# Editing a minibinder against a blue light sensor

A tryptophan, the only one in the target sequence, sits in a loop at a largely hydrophobic site with charged residues along its borders. The target is a blue light sensor protein from Methylotenera, and the binder is an 84-residue minibinder with four helices.

Target sequence: MIRLLYSSQATQNITEQDIAEILEKSQKNNQEVGITGVLLYGGHLFMQVLEGPEQAVLKKYIAICEDERNSLNKIIYISYADKRMFGDWSMATIQCDQIAFQRIFDLNSRATETIAPESFRETMRDFLRRLNSAKKDH

Starting binder: MSEEEEEKEDKKLAGILMIAIGEQLKKIYKEIGEEEMRKIFSEFLENEKNEEEFEELEEEGSALEYAAFMLKFLNFVLDYLKSQ

Co-folded model of the target and the binder:
Amino acid sequence: MIRLLYSSQATQNITEQDIAEILEKSQKNNQEVGITGVLLYGGHLFMQVLEGPEQAVLKKYIAICEDERNSLNKIIYISYADKRMFGDWSMATIQCDQIAFQRIFDLNSRATETIAPESFRETMRDFLRRLNSAKKDH
Amino acid sequence: MSEEEEEKEDKKLAGILMIAIGEQLKKIYKEIGEEEMRKIFSEFLENEKNEEEFEELEEEGSALEYAAFMLKFLNFVLDYLKSQ
């Protein structure tokens, strides 16, 4: 299977109604062809991870490029994937603050990561450990 | 396919997800507090699949695996708050 990450810009700011409509259509179709992933959005910007069978994902991306509601589609990467990472959803969503998402968008177009991935992993591990330790430490 | 190139792409995606998920969880944490967040996480782990995944991450989890797990938790929190 493959995992495809792309960025795009909506022709207008994305509303909650727009997201609900996209998800309703997307979740049904994605289940039928074995696509899972994540949709990130904020303001008029969005990124999407698609993972699944190579031909299904590529066909889906072409359909996305033909959709009049988005423009300036850019593949960030395509890779072969040994493990499905987002298999619990047809399409999960993350609603981002517009200013914060602009920073994420800019990081993908210009710069390498500013913080080491190991630092992010350690921060998440510590956070989860704090949440799990409430009975033991408090 | 290069293992080094695949690892770079996974780390890039993990970084993007962790920033986005972290911003959402930080906002929620500020609104409901640590005690309520701990309660919700405890309920999230009552699902045996979630608990098993958490244990596996503790032993040896990649950045992308942590990001995917955090996304599961974020969605659980959002559904929990929506049902309130």

Every structure and outcome here comes from a model's prediction, not from an experiment. Each mutant is compared with the parent, the best design so far. Edits are always in the binder.

## 1. L17I and I19F

Q: Say we engineer L17I and I19F into the binder. Gain, loss, or no real change in predicted binding?

A: Loss, so the starting design remains the parent. In helix 1, L17 rests against target L40 and F86, while isoleucine keeps only F86. F19 retains target I104 and F120 and adds A100. Branching nearer the backbone may fit position 17 poorly, though either edit could be responsible.

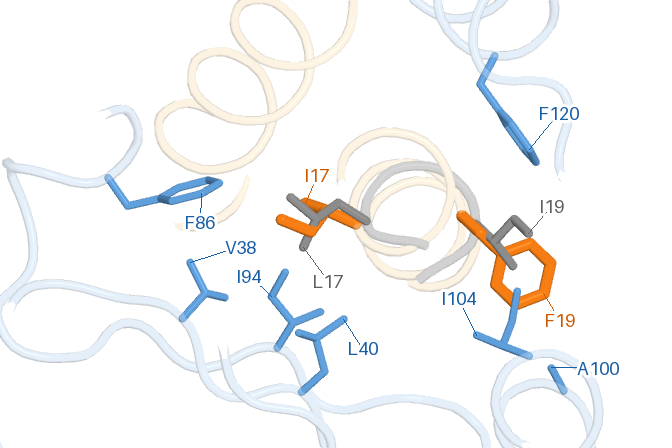
I19F and L17I with target L40, F86, A100, I104 and F120, showing old side chains in gray, new ones in orange and target residues in blue. Throughout, dashed lines are the polar contacts of just the one model drawn; the text counts only contacts that most of the models share.

## 2. K12N, L13W and M70L

Q: How would you characterise the binding outcome of K12N, L13W and M70L?

A: Impaired binding is predicted, and the edits are dropped. In helix 1, L13 nestles among target L5, V49, Y77 and F86. Tryptophan, perhaps too bulky, gains R3 but gives up V49 and F86. N12 loses the lysine's contact with target N108, and L70 in helix 4 loses target F127.

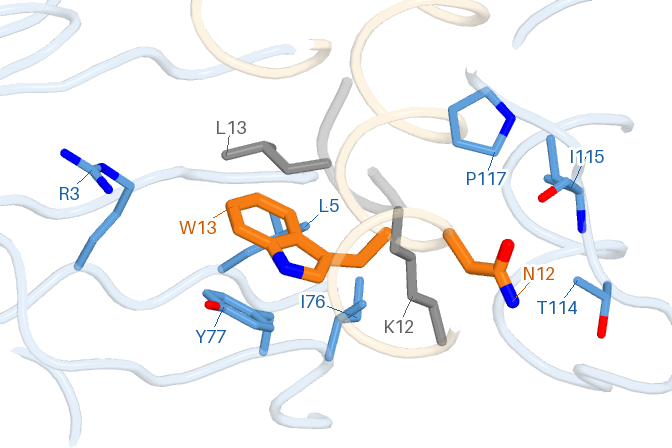
L13W and K12N with target R3, L5, Y77, I115 and P117.

## 3. L13A and A63V

Q: What happens to binding when the binder carries L13A and A63V?

A: It is predicted to deteriorate, so the parent stays. Of leucine's partners, A13 keeps only target Y77. In helix 4, V63 makes firmer contact than alanine, meeting target P117, E118 and R121, but this probably cannot repay the hydrophobic packing lost at position 13.

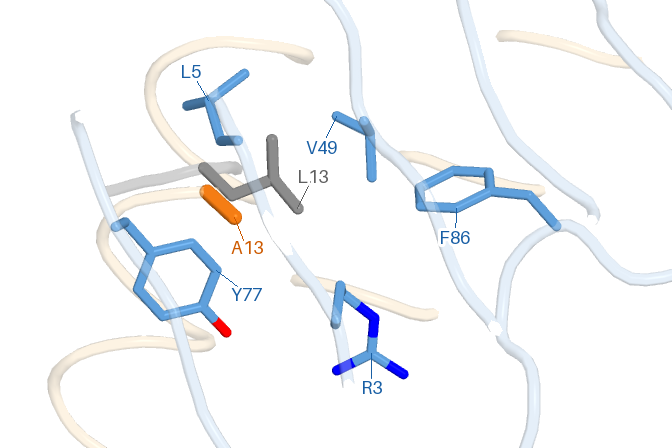
L13A with target L5, V49, Y77 and F86.

## 4. K12H and A63E

Q: Which direction does the predicted affinity move with K12H and A63E?

A: Upward, and this mutant becomes the parent. Where K12 simply leans on target N108, histidine hydrogen-bonds to it and to the I115 backbone, and lies against T114 and I115. E63 turns a glancing contact with target R121 into a salt bridge, despite the like charge of target E118 nearby. Either set of polar contacts could explain the gain.

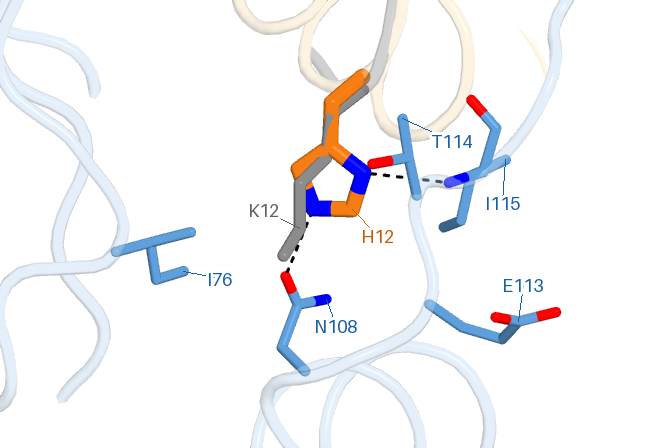
K12H with target N108, T114 and I115.

## 5. L17W and E63P

Q: Tell me plainly: do L17W and E63P help or harm predicted binding?

A: They harm it greatly and are discarded. The model cannot place this mutant reliably, so its contacts offer no explanation. Tryptophan may overfill the space beside target L40 and F86, while proline cannot pair with target R121 and may disturb helix 4.

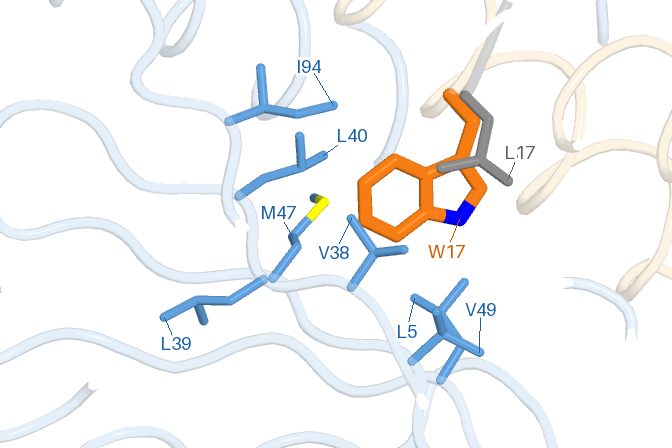
L17W with target L5, V38, L40, M47 and V49.

## 6. A20Y and K72Y

Q: Would A20Y and K72Y help or hurt the modelled interaction?

A: Hurt, badly; the parent stands. A20 in helix 1 touches target I94, and tyrosine also reaches L40, C96 and I104. Meanwhile binder H12 loses contacts with target T114 and I115, suggesting that the bulk shifts the helix. In helix 4, Y72 stays beside target D88 and W89 but forfeits lysine's salt bridge to D88.

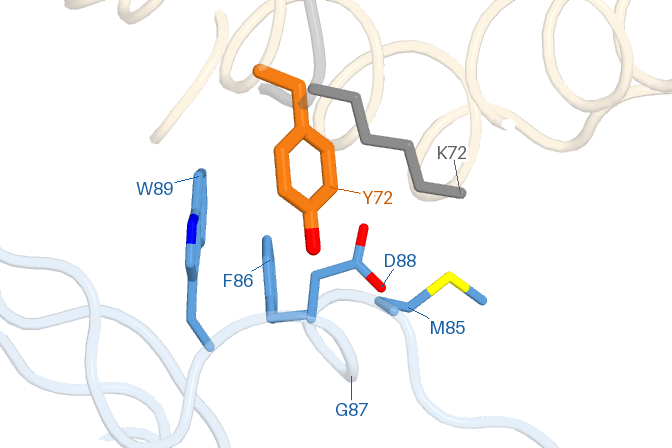
K72Y with target D88 and W89.

## 7. E6Q and Y66F

Q: Say we introduce E6Q and Y66F. Gain, loss, or no real change?

A: No real change is predicted, and neither edit is kept. Q6 in helix 1 turns a faint contact with target Y80 into a hydrogen bond to its backbone. In helix 4, F66 loses tyrosine's hydrogen bond to target R125 but lies along R121, M124, R125 and L128. The hydroxyl appears dispensable.

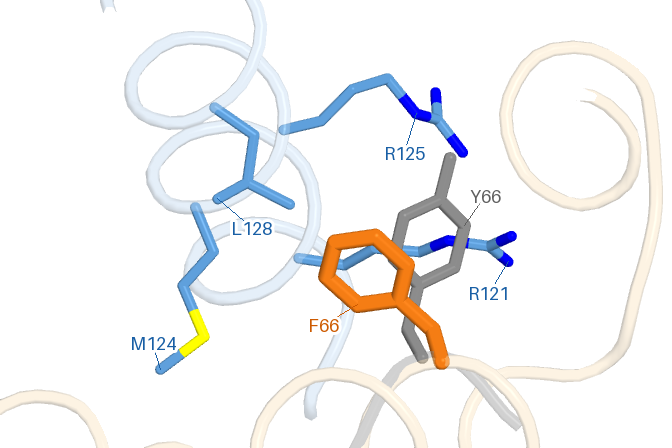
Y66F with target R121, M124, R125 and L128.

## 8. E9N and A68V

Q: How would you characterise the outcome of E9N and A68V?

A: Improved binding is predicted, and both edits join the parent. N9 in helix 1 preserves glutamate's contacts with target Y77 and adds a hydrogen bond to S79. In helix 4, A68 only grazes target M85, F86 and W89, whereas valine settles against them, plausibly filling a hydrophobic gap. How the edits share the credit is unknown.

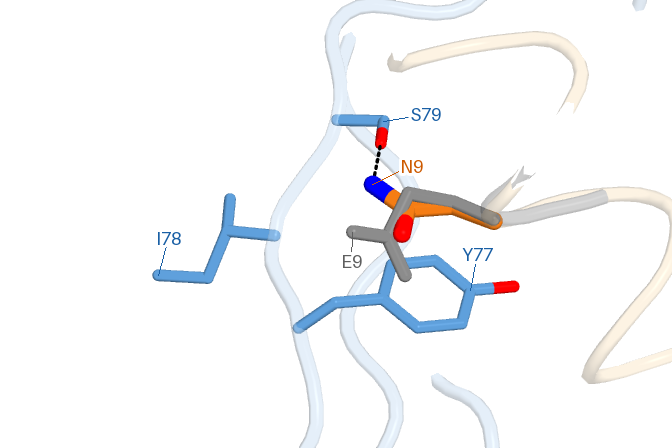
E9N with target Y77, I78 and S79.

## 9. M1Q, Y66W and L78R

Q: What happens to binding with M1Q, Y66W and L78R?

A: It is expected to stay level, so the parent is unchanged. Binder position 1 hardly engages the target in either form. W66 keeps target R121 and R125 but loses M124, L128 and a hydrogen bond. R78 in helix 4 gains a hydrogen bond to the backbone of target T93, which may compensate.

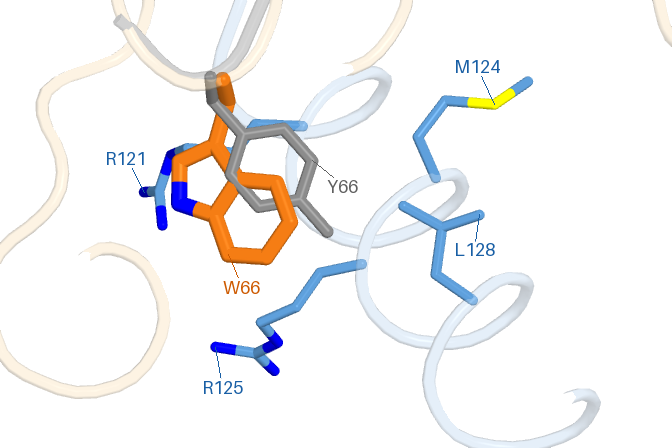
Y66W with target R121, M124, R125 and L128.

## 10. Q24R and E34F

Q: Which way does the computed affinity move with Q24R and E34F?

A: Nowhere much; it stays put, as does the parent. In helix 1, R24 reproduces glutamine's hydrogen bond to the backbone of target Q95. In helix 2, F34 gives up the salt bridge to target R130 but spreads across R130, L131 and A134, apparently an even trade.

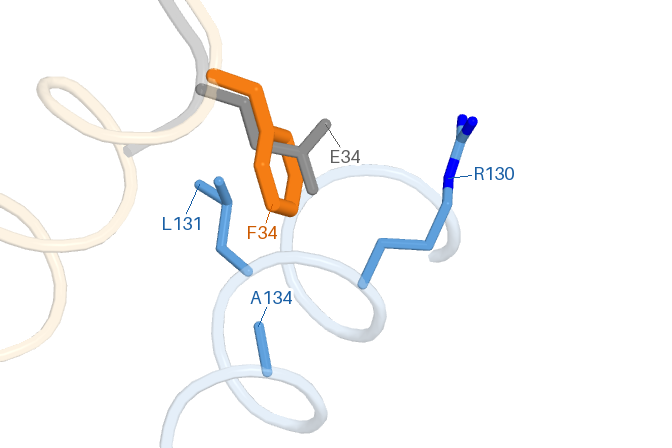
E34F with target R130, L131 and A134.

## 11. G22L and L57E

Q: Plainly, do G22L and L57E help or harm predicted binding?

A: Neither, really, and they are left behind. L22 in helix 1 reaches target T123 and M124, where glycine offers little. E57 in helix 3 hydrogen-bonds through its backbone to target R125. Binder F69 loses target L128, but the contacts do not clearly explain why the additions bring no gain.

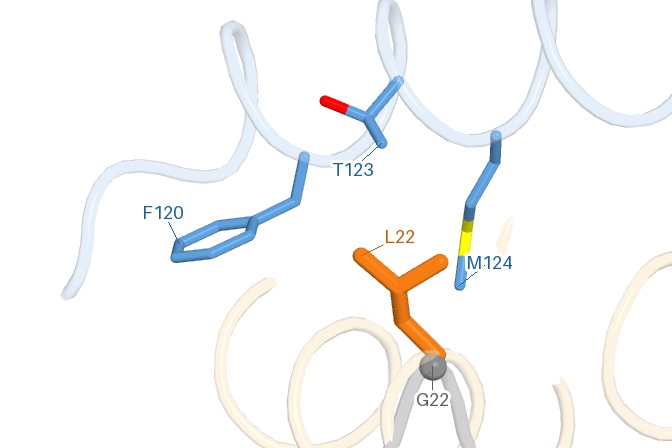
G22L with target F120, T123 and M124.

## 12. F41W and L71F

Q: Would F41W and L71F help or hurt the modelled interaction?

A: Neither, so the parent carries on. W41 in helix 2 keeps target L128 and L131 and now hydrogen-bonds to N132. F71 in helix 4 adds target A92 to leucine's V38, W89 and I94. The larger side chains seem tolerated, with any benefit perhaps offset by losses elsewhere, including the salt bridge from binder E34 to target R130.

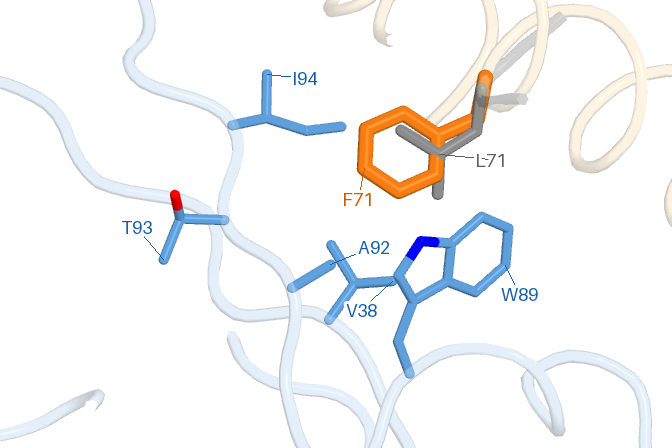
L71F with target V38, W89, A92 and I94.

## 13. G15Y, M18Y and F54Y

Q: Say we build in G15Y, M18Y and F54Y. Gain, loss, or no real change?

A: A predicted gain, making this mutant the parent. In helix 1, Y15 covers target A116, P117 and F120, a surface glycine scarcely reaches. Y18 keeps methionine's contact with target F120 and exchanges R121 for T123 and M124. Y54 in helix 3 still meets target L128 and N132, so the new rings on helix 1 are the likelier contributors, though no edit is tested alone.

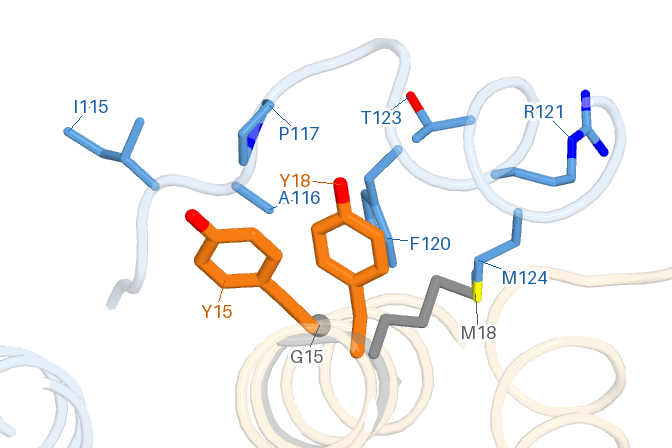
M18Y and G15Y with target A116, P117, F120, T123 and M124.

## 14. R38E and Y66Q

Q: How would you characterise binding with R38E and Y66Q?

A: Impaired, the model predicts, and both edits are dropped. Y66 spans target R121, M124, R125 and L128, but glutamine holds only R125. Since phenylalanine and tryptophan are tolerated here, the missing ring is a plausible cause. E38 in helix 2 touches target L131 as arginine does, although its reversed charge may also matter.

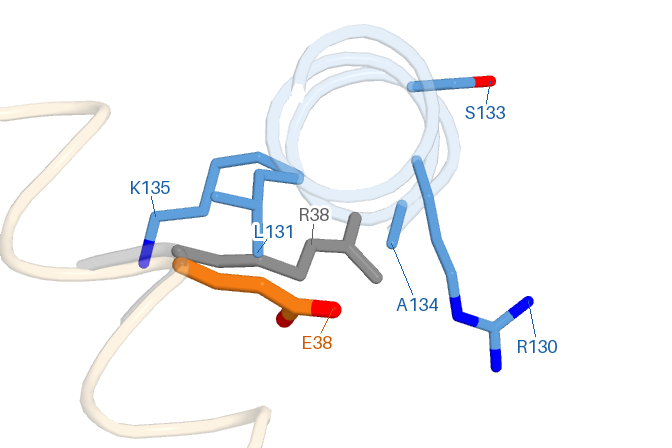
R38E with target R130, L131, A134 and K135.

## 15. N9I and D10Y

Q: What happens to binding when the binder carries N9I and D10Y?

A: It is predicted to deteriorate sharply; the parent stays. I9 still touches target Y77 but loses the hydrogen bonds to Y77 and S79. Next door in helix 1, Y10 surrenders the salt bridge to target R3 and merely brushes the surface. These target strands seem to need polar partners that extra bulk cannot replace.

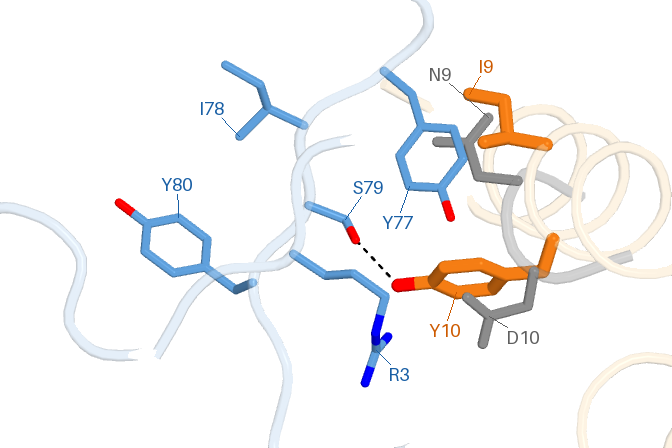
N9I and D10Y with target R3, Y77, S79 and Y80.

## 16. L45S, G61W and F73W

Q: Which direction does the predicted affinity take with L45S, G61W and F73W?

A: Downward, so none is kept. S45 in helix 2 gains a hydrogen bond to target K135. W61, in a loop, retains its backbone hydrogen bond to target R121, and W73 in helix 4 still meets target L131. These contacts do not explain the decline. Binder K11, A14 and Y15 all lose target F120, however, suggesting an indirect shift of helix 1.

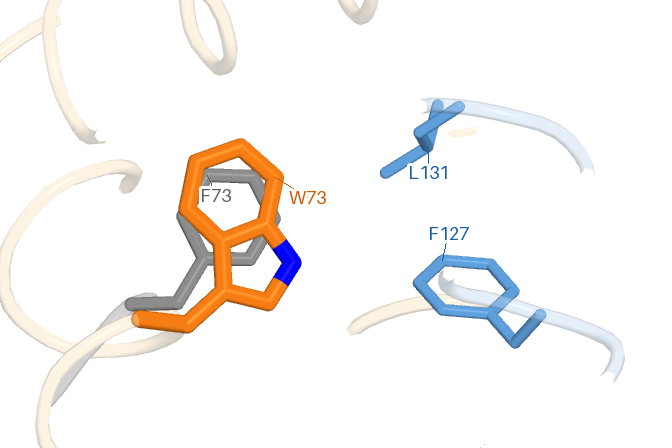
F73W with target F127 and L131.

## 17. A20L and Y66D

Q: Tell me plainly: do A20L and Y66D help or harm?

A: They harm predicted binding and are set aside. D66 forms salt bridges with target R121 and R125 but abandons M124 and L128. L20 leaves target I94 for L40, C96, F101 and I104, while binder I16 loses target M47. Charge may be a poor substitute for the ring at 66, and leucine, like tyrosine earlier, may crowd position 20.

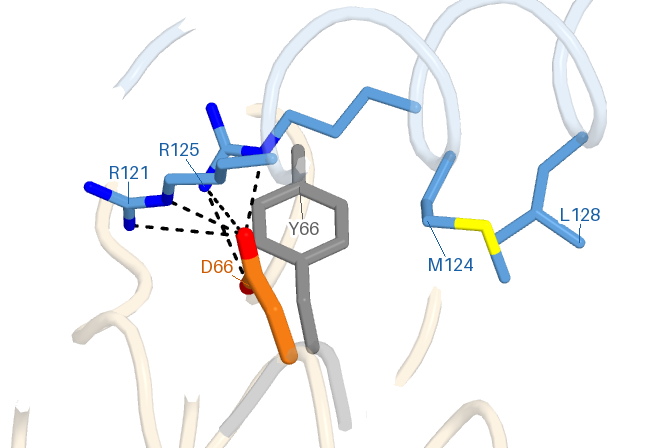
Y66D with target R121, M124, R125 and L128.

## 18. H12D, I16A and E63D

Q: Would H12D, I16A and E63D help or hurt the modelled interaction?

A: Hurt, severely, and the parent is retained. D12 loses histidine's hydrogen bonds to target N108 and T114. A16 hardly reaches target M47 and I104, against which isoleucine fits. D63 forms a salt bridge with target R121 but loses F120. Stripping both polar and hydrophobic anchors from helix 1 probably accounts for much of the damage.

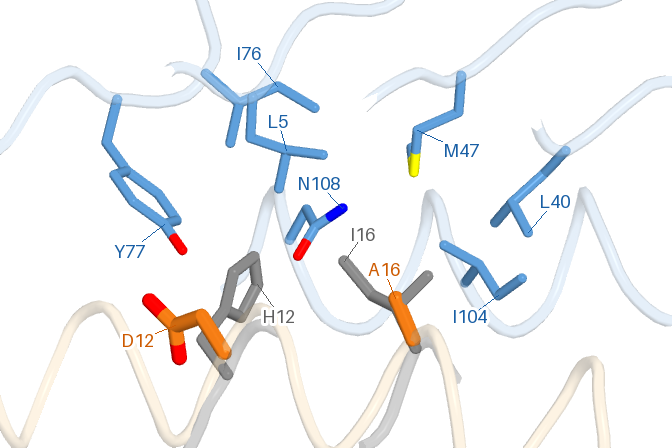
I16A and H12D with target M47, I104 and N108.

## The final design

The best design is mutant 13, which carries E9N, K12H, G15Y, M18Y, F54Y, A63E and A68V. It is predicted to bind far better than the starting design.

Final binder: MSEEEEEKNDKHLAYILYIAIGEQLKKIYKEIGEEEMRKIFSEFLENEKNEEEYEELEEEGSELEYAVFMLKFLNFVLDYLKSQ

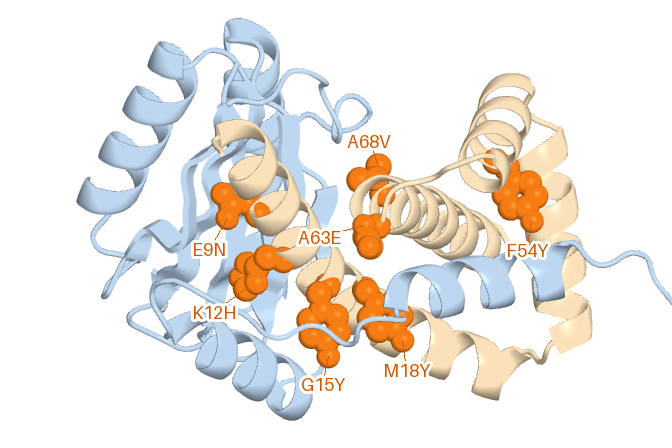
The final complex, with the target in pale blue, the binder in pale orange and the side chains that differ from the start as orange spheres.

## What this target wants

Binder helices 1 and 4 carry most of the modelled interface. Because every mutant combines edits, preferences at single positions are inferences.

On helix 1, the predictions favor medium-sized aliphatic side chains at L13, L17 and I16, facing target L5, L40, M47, V49 and F86, with a small residue at binder position 20. Around this core they favor matched polar groups: N9 for target S79, D10 for target R3 and H12 for target N108 and T114. Tyrosines at 15 and 18 suit the surface around target F120.

On helix 4, they favor glutamate at 63 beside target R121, an aromatic ring at 66 along target R121 and R125, valine at 68 against target M85, F86 and W89, and lysine at 72 opposite target D88.

The predictions argue against resizing or reshaping the core aliphatic residues, enlarging position 20, removing the ring at 66, or giving up the polar contacts of 9, 10 and 12. Extra bulk at 22, 34, 41 and 71 appears tolerated but brings no predicted gain.